Nanobody design against a Chromatiaceae transcriptional regulator

The target is a transcriptional regulator from Chromatiaceae, possibly a single domain of it.

Target sequence: MNRTAVIRVERGRDAALSDLRARFLMAWKTGNYQGEVFVFESPKALFQVLTPERWELIECLHGVGALDAAALAAALRREGQYVDADCQALLEAGLIERDGVGRWCVPFAEIRADFALRGAA

Starting nanobody, numbered sequentially rather than by an antibody scheme: QVQLQESGGGLVQAGGSLTLSCAVSGLTFLNYIFGWFRQAPGKEREFVAAIQWFVGSTYYTDSVKGRFTISRDNAKNTVFLQMNSLKPEDTAVYYCAARRFRGYGPGTNPEEYNYWGQGTQVTVSS

Backbone model:
Amino acid sequence: MNRTAVIRVERGRDAALSDLRARFLMAWKTGNYQGEVFVFESPKALFQVLTPERWELIECLHGVGALDAAALAAALRREGQYVDADCQALLEAGLIERDGVGRWCVPFAEIRADFALRGAA
Amino acid sequence: QVQLQESGGGLVQAGGSLTLSCAVSGLTFLNYIFGWFRQAPGKEREFVAAIQWFVGSTYYTDSVKGRFTISRDNAKNTVFLQMNSLKPEDTAVYYCAARRFRGYGPGTNPEEYNYWGQGTQVTVSS
């Protein structure tokens, strides 16, 4: 099964939430996979979790495939301790996982980020 | 990291009411699901109710429908369980639990929940 992720920033209006509600309700009602959604309350909250370095790490794993810690640090040309810290943060966020042999991987076939800055009309 | 702390348990006569609270901290995302589970002496932990933190959708096990109401106050970072018409068989330790929405629902299996409170005792006397 291909897993998918959508990253959203939502400040909470009912009309703006209708598609998210439908997705959560359908998953709730049927038990069938509806794709995963990561909803942040603001762009600040999003960028505190997804720094440029962490996004580059995700891109690397998604493009190259699963890597152990040493291979990932080498691919990113970064010191291992900082890469390890980013991996732990992303694991806690749920955006990367360990595979069956303990390598870091991105479990989503697609990650889409879709958010807007909305002003008053 | 999500942390959960229950309060509001106690001794109550059958037919009475209690409100349980679950204080929530450490939320990074809005797409958490919060659940109440209970464990009676000698039994396995069982699902009671769940609420989606962001959108407020709720789900209840059949034995509590119409008697229990799960709710949340996002501004106060609190999940509630209003328990009315309590029966002796509702006697249990009640646990607040949390998980991220992972594309499925509803999650009634305790193993699907990653974060747990310490529990609060509810005792319903005849």

All structures and changes in binding described here are predictions, not measurements.

Step 1 makes the replacements F54W+R102G+Y115L, and the predicted effect is negative. In the parent sequence, binder Phe54 in CDR2 lies against target Glu10, Leu17, Leu20 and Val39. In CDR3, Arg102 forms salt bridges with target Glu36 and Glu97, though it sits near the like charge of target Arg3, and binder Tyr115 grazes target Glu92. The variant cannot be placed reliably on the target. Crowding by tryptophan and the loss of the salt bridges are both plausible causes.

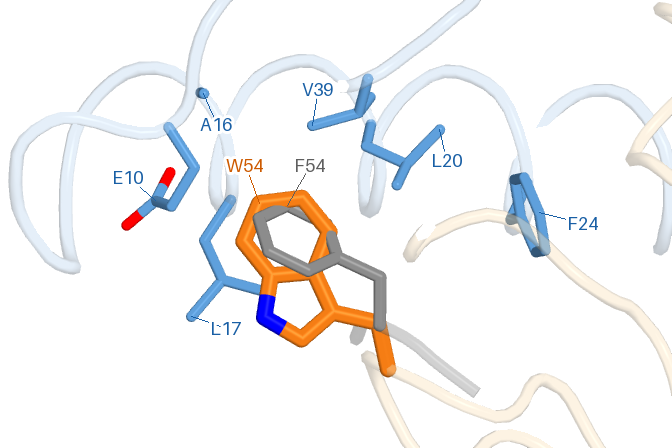
F54W, with the old side chain in gray, the new one in orange, and target residues including Leu17, Leu20 and Val39 in blue. Here and below, any dashes link polar atoms that lie close in one sampled model; the description keeps to bonds found in a majority of the models.

Step 2, I33R+Y59F, is expected to hurt. Binder Ile33 in CDR1 and Tyr59 in CDR2 both rest against target Trp28, and no dependable complex emerges once they are replaced. Putting a charge into a nonpolar contact seems more disruptive than removing a hydroxyl, but neither change is tested alone.

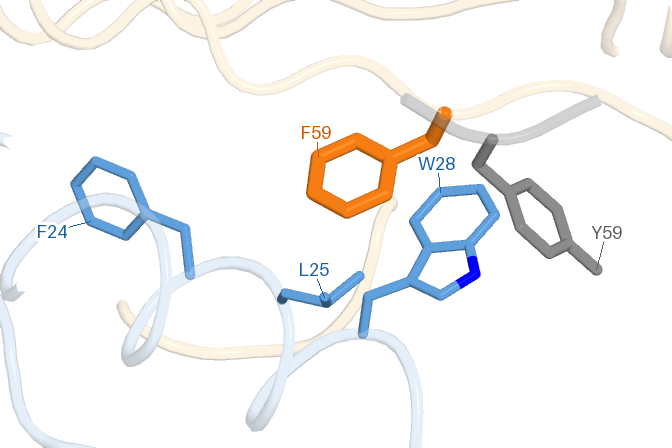
Y59F beside target Phe24, Leu25 and Trp28.

Step 3 combines F54N+Y59F+R100G, with a strongly negative predicted effect. The binder gives up the ring that meets target Leu17, Leu20 and Val39, the hydroxyl near target Trp28, and the arginine that hydrogen-bonds to the backbone of target Glu92. The variant's binding geometry is uncertain. Small, polar asparagine probably suits the leucines poorly, and glycine may also loosen CDR3.

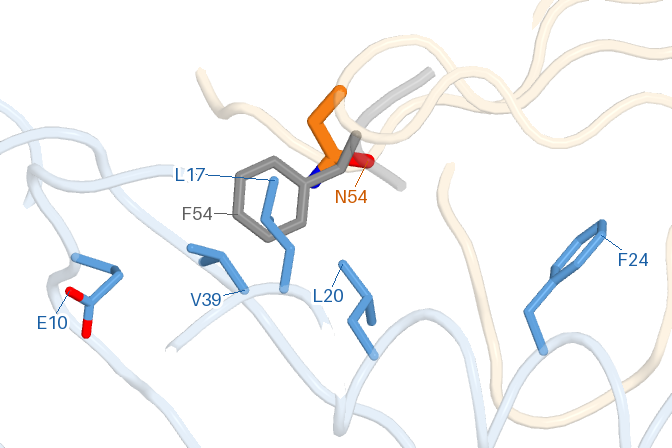
F54N with target Glu10, Leu17, Leu20, Phe24 and Val39.

In step 4, A50W+F101I is expected to hurt badly. Binder Ala50 touches target Trp28, while binder Phe101 contacts target Phe24 and Ala27 on the same helix. A space that fits a methyl group may have no room for tryptophan, although there is no trustworthy model of the new complex to confirm a clash.

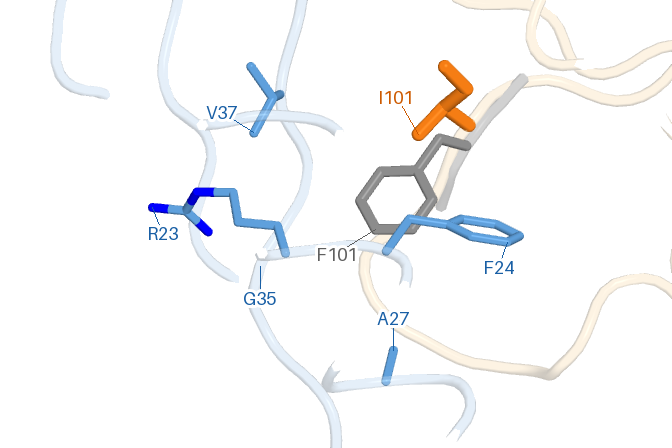
F101I near target Arg23, Phe24 and Ala27.

Step 5 tries Q52I+P106E, and its predicted effect is negative. Binder Ile52 contacts target Phe24, as the glutamine does. Binder Pro106 sits against target Trp28, whereas the glutamate hardly reaches it. Exchanging a compact nonpolar ring for a charge probably weakens this patch, though the isoleucine may share the blame.

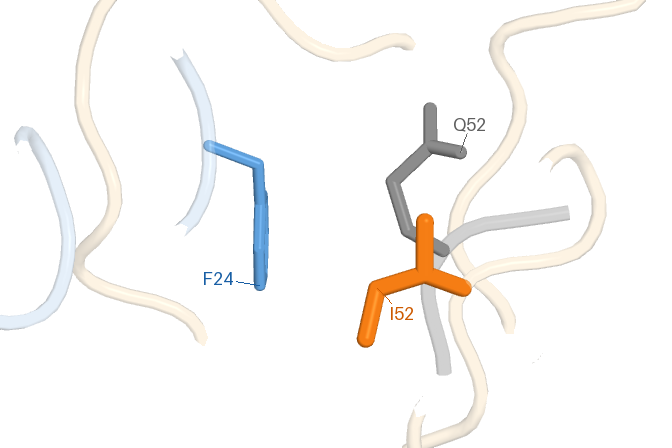
Q52I next to target Phe24.

Step 6, F29L+Q52L, is expected to help a great deal. Binder Leu29 keeps the phenylalanine's contacts with target Phe38, Phe40 and Ala93, so they do not require an aromatic ring. Binder Leu52 reaches target Leu20 as well as Phe24, and leucine plausibly suits this hydrophobic helix face better than a polar amide. Nearby, binder Leu30 gains target Glu10 and Leu17, while binder Phe54 loses target Glu10 and Val39. The credit belongs to the pair, and both replacements enter the parent sequence.

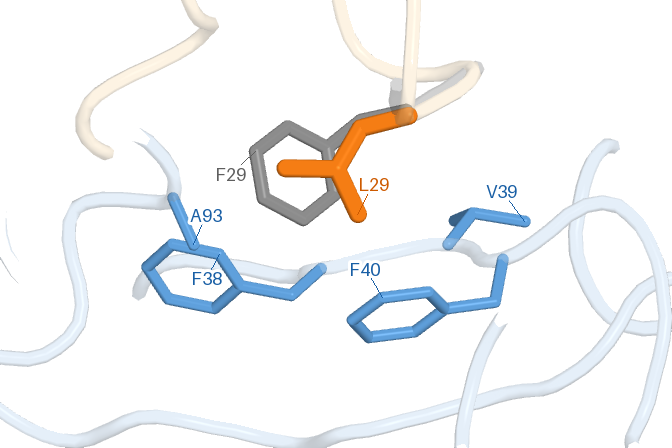
F29L against target Phe38, Val39, Phe40 and Ala93.

For step 7, L52D+G105P, the predicted effect is strongly negative. Binder Asp52 stays on target Phe24 and hydrogen-bonds to target Trp28, but lacks the leucine's contact with target Leu20. Binder Pro105 presses against target Ala27 and Gly31, where glycine only skims the helix, and binder Leu29 loses target Phe38 and Ala93. The new contacts may be outweighed by the cost of a carboxylate on a hydrophobic surface, or of a constrained loop backbone.

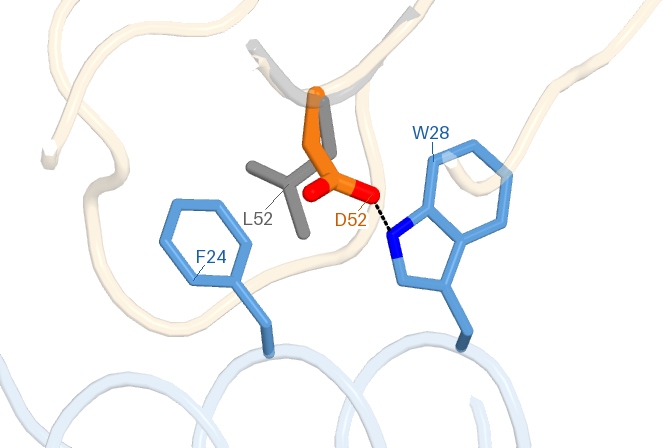
L52D with target Phe24 and Trp28, the old binder superimposed on the new pose.

Step 8 introduces R100N+G103W+P106R, which is expected to hurt severely. The short binder Asn100 loses arginine's hydrogen bond to the backbone of target Glu92. Binder Trp103 meets target Ala27 and Glu36, but glycine's backbone hydrogen bond with target Gln34 disappears. Binder Arg106 keeps target Trp28 and bonds to the backbone of target Lys29, while giving up target Phe24, which proline reaches in this parent sequence. The added contacts apparently cannot make up for the lost CDR3 anchors.

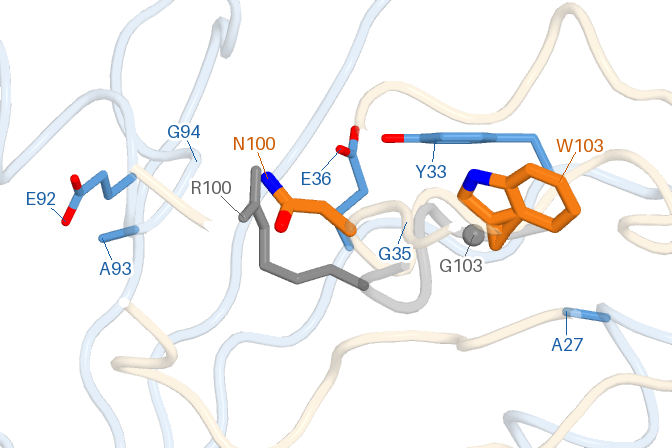
G103W and R100N among target Ala27, Glu36, Glu92, Ala93 and Gly94.

Step 9 is R100K+P106E, and the predicted effect is strongly negative. Binder Lys100 preserves the hydrogen bond to target Glu92 but not the contact with target Ala93. Binder Glu106 loses target Phe24 and only brushes Trp28, and binder Tyr59 also leaves target Phe24. Every variant with a charge at binder position 106 has fared poorly, which suggests a nonpolar preference, although each carries other replacements.

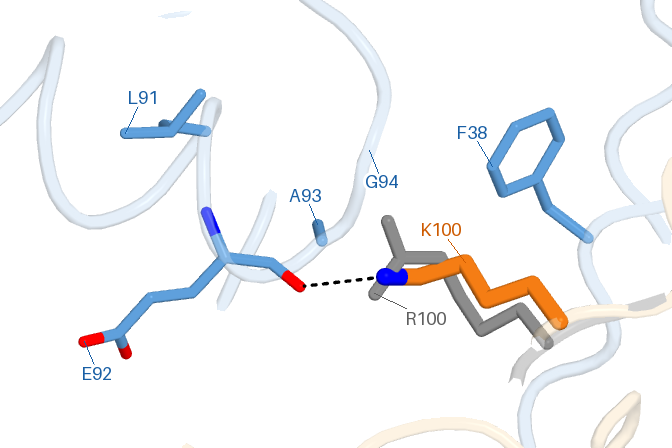
R100K near target Phe38, Glu92 and Ala93.

Step 10 makes F101D+P106F, with a positive predicted effect. Binder Phe106 contacts target Phe24 and Trp28 as proline does, and its larger aromatic surface may fit them better. Binder Phe101 touches target Leu20, Arg23, Phe24 and Ala27, of which aspartate keeps only Phe24, so these contacts do not explain a gain. Elsewhere, binder Phe54 picks up target Leu20 and Val39, while binder Leu30 loses target Glu10, Leu17 and Phe40. Both replacements are carried forward.

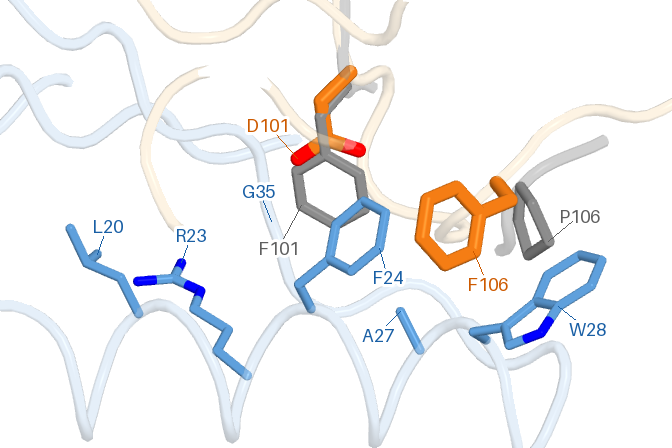
F101D and P106F along target Leu20, Arg23, Phe24, Ala27 and Trp28.

In step 11, T28I+R99G is expected to hurt greatly. Binder Thr28 makes only glancing contact with target Phe40, and binder Arg99 has no lasting partner on the target, yet the variant has no reliable bound position. The contacts do not account for this result; an altered loop shape is one possibility.

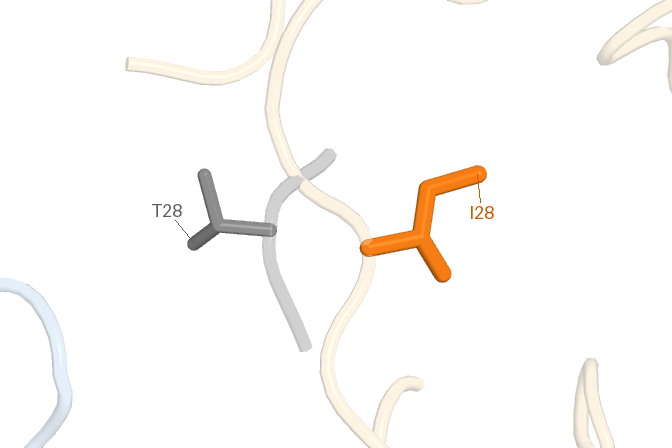
T28I, with the variant overlaid on the earlier design's pose and no target residue near enough to draw.

The predicted effect of step 12, L52I+Y115M, is strongly negative. Binder residue 52 still contacts target Phe24, and neither tyrosine nor methionine at binder position 115 engages the target steadily. However, binder Ile33 and Phe106 both lose target Phe24, and binder Arg100 loses target Ala93. Isoleucine branches closer to the backbone than leucine and may unsettle its neighbors. That would fit step 5, but an indirect effect of the methionine remains possible.

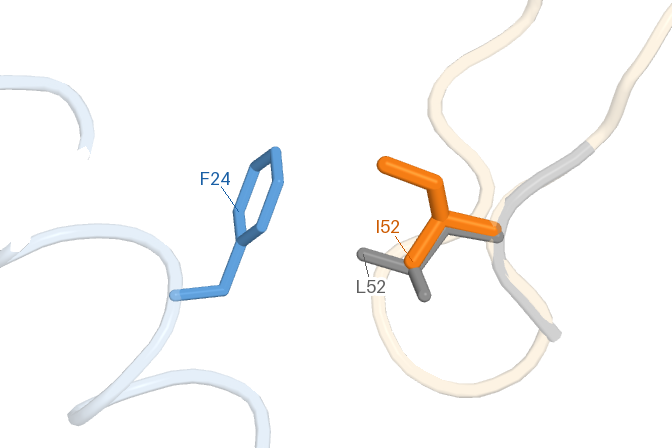
L52I at target Phe24, with the old binder aligned to the new pose.

Step 13, F106I+Y115V, is expected to hurt. Binder Ile106 holds target Trp28 but no longer spans to Phe24, which binder Ile33 also loses, although binder Val55 gains it. Binder Val115, like the tyrosine, has no steady target contact. Hydrophobicity alone therefore seems insufficient at binder position 106, where shape may matter too.

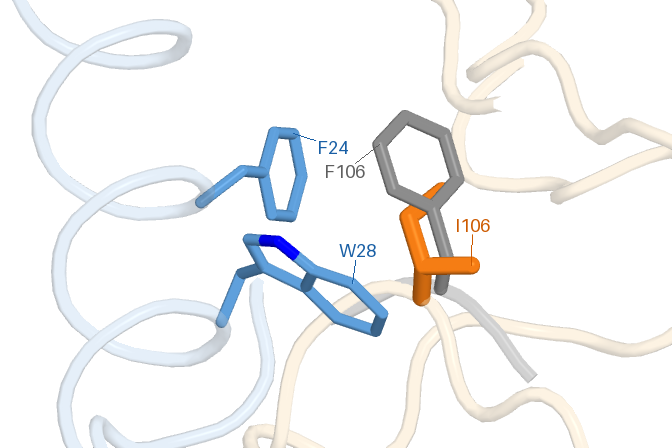
F106I beside target Phe24 and Trp28.

Step 14 applies L30N+F106P, and the predicted effect is negative. Binder Leu30 pairs backbone to backbone with target Val39 and lies against target Val39 and Glu41. Asparagine still hydrogen-bonds to that backbone but loses the packing, and binder Leu29 and Asn31 lose contacts too. The restored binder Pro106 holds only target Trp28. The cost could come from the target's strand, its helix or both.

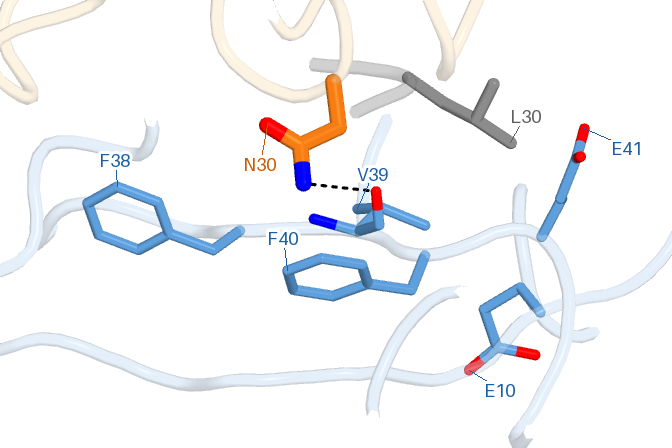
L30N alongside target Phe38, Val39, Phe40 and Glu41.

Step 15 pairs R100M+G105Y and is expected to hurt a great deal. Binder Met100 keeps target Ala93 and adds Phe38. Binder Tyr105 finds no stable contact, whereas glycine lies lightly against target Phe24, Ala27 and Trp28, and the adjacent binder Tyr104 loses target Asn32. Together with step 7, this suggests that the loop needs glycine's small size or flexibility, though losing the arginine may also count.

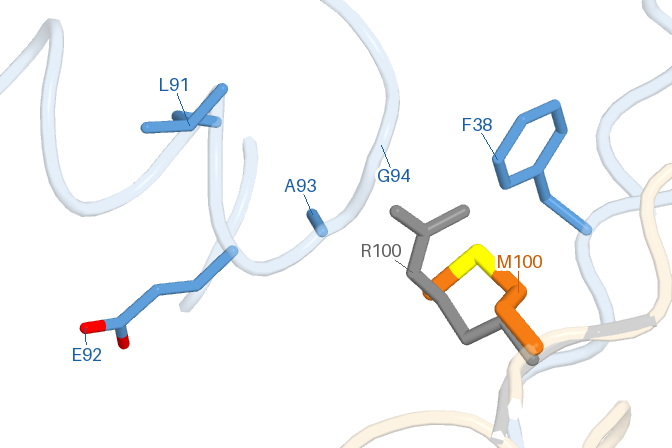
R100M with target Phe38, Glu92 and Ala93.

For step 16, S57D+R99G+T108I, the predicted effect is positive. Binder Ser57 scarcely reaches target Arg21 and Leu25, while aspartate lies against both and forms a salt bridge with the arginine. Binder residue 99 has no steady contact before or after, and binder Ile108 touches target Trp28 less than threonine does. The charge pair is the likeliest source of the gain, but it is not isolated. R99G, also present in step 11, is evidently tolerated in this combination. All three replacements are kept.

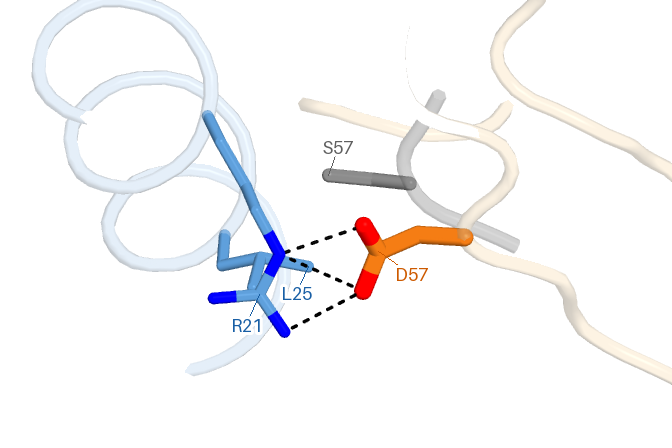
S57D next to target Arg21 and Leu25.

The best design overall is F29L+Q52L+S57D+R99G+F101D+P106F+T108I. It has a confidently modelled interface and is predicted to bind far better than the starting nanobody.

Final sequence: QVQLQESGGGLVQAGGSLTLSCAVSGLTLLNYIFGWFRQAPGKEREFVAAILWFVGDTYYTDSVKGRFTISRDNAKNTVFLQMNSLKPEDTAVYYCAAGRDRGYGFGINPEEYNYWGQGTQVTVSS

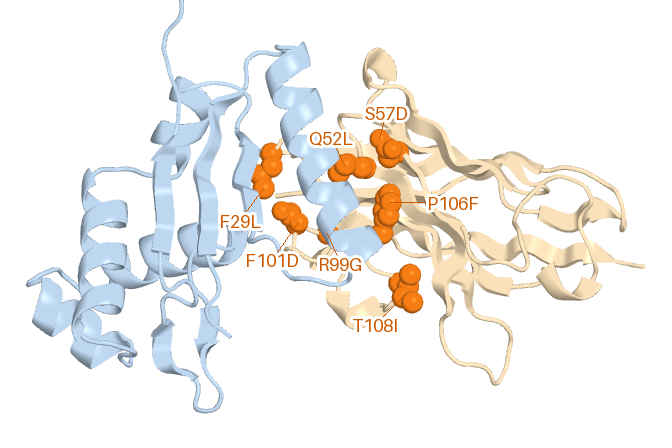
The whole final complex, with the target in pale blue, the binder in pale orange and the side chains that differ from the start as orange spheres.

The predictions favor a binder that covers the target's hydrophobic helix face with well-fitted nonpolar side chains, although every preference is inferred from combined replacements. Binder Ile33 and Leu52 sit on target Phe24, binder Tyr59 sits on target Trp28, and the aromatic binder Phe106 spans both. Binder Phe54 covers target Leu17 and Leu20. At the edge of this patch, an acidic residue at binder position 57 complements target Arg21.

Along the target strand from Val37 to Phe40, the models favor leucines at binder positions 29 and 30, with hydrogen bonds to the target backbone from binder Leu30, Asn31 and Asp101. They also favor keeping binder Gly103 for its backbone bond with target Gln34, binder Gly105 close to the helix, and binder Arg100 and Tyr115, which both hydrogen-bond to target Glu92 in the final complex.

The predictions argue against charges at binder positions 33, 52 and 106, isoleucine at 52 or 106, bulky side chains at 50, 103 and 105, and replacing binder Phe54 with either tryptophan or asparagine. A new contact or hydrogen bond is a poor guide by itself, since several variants gain one and are still expected to bind less well.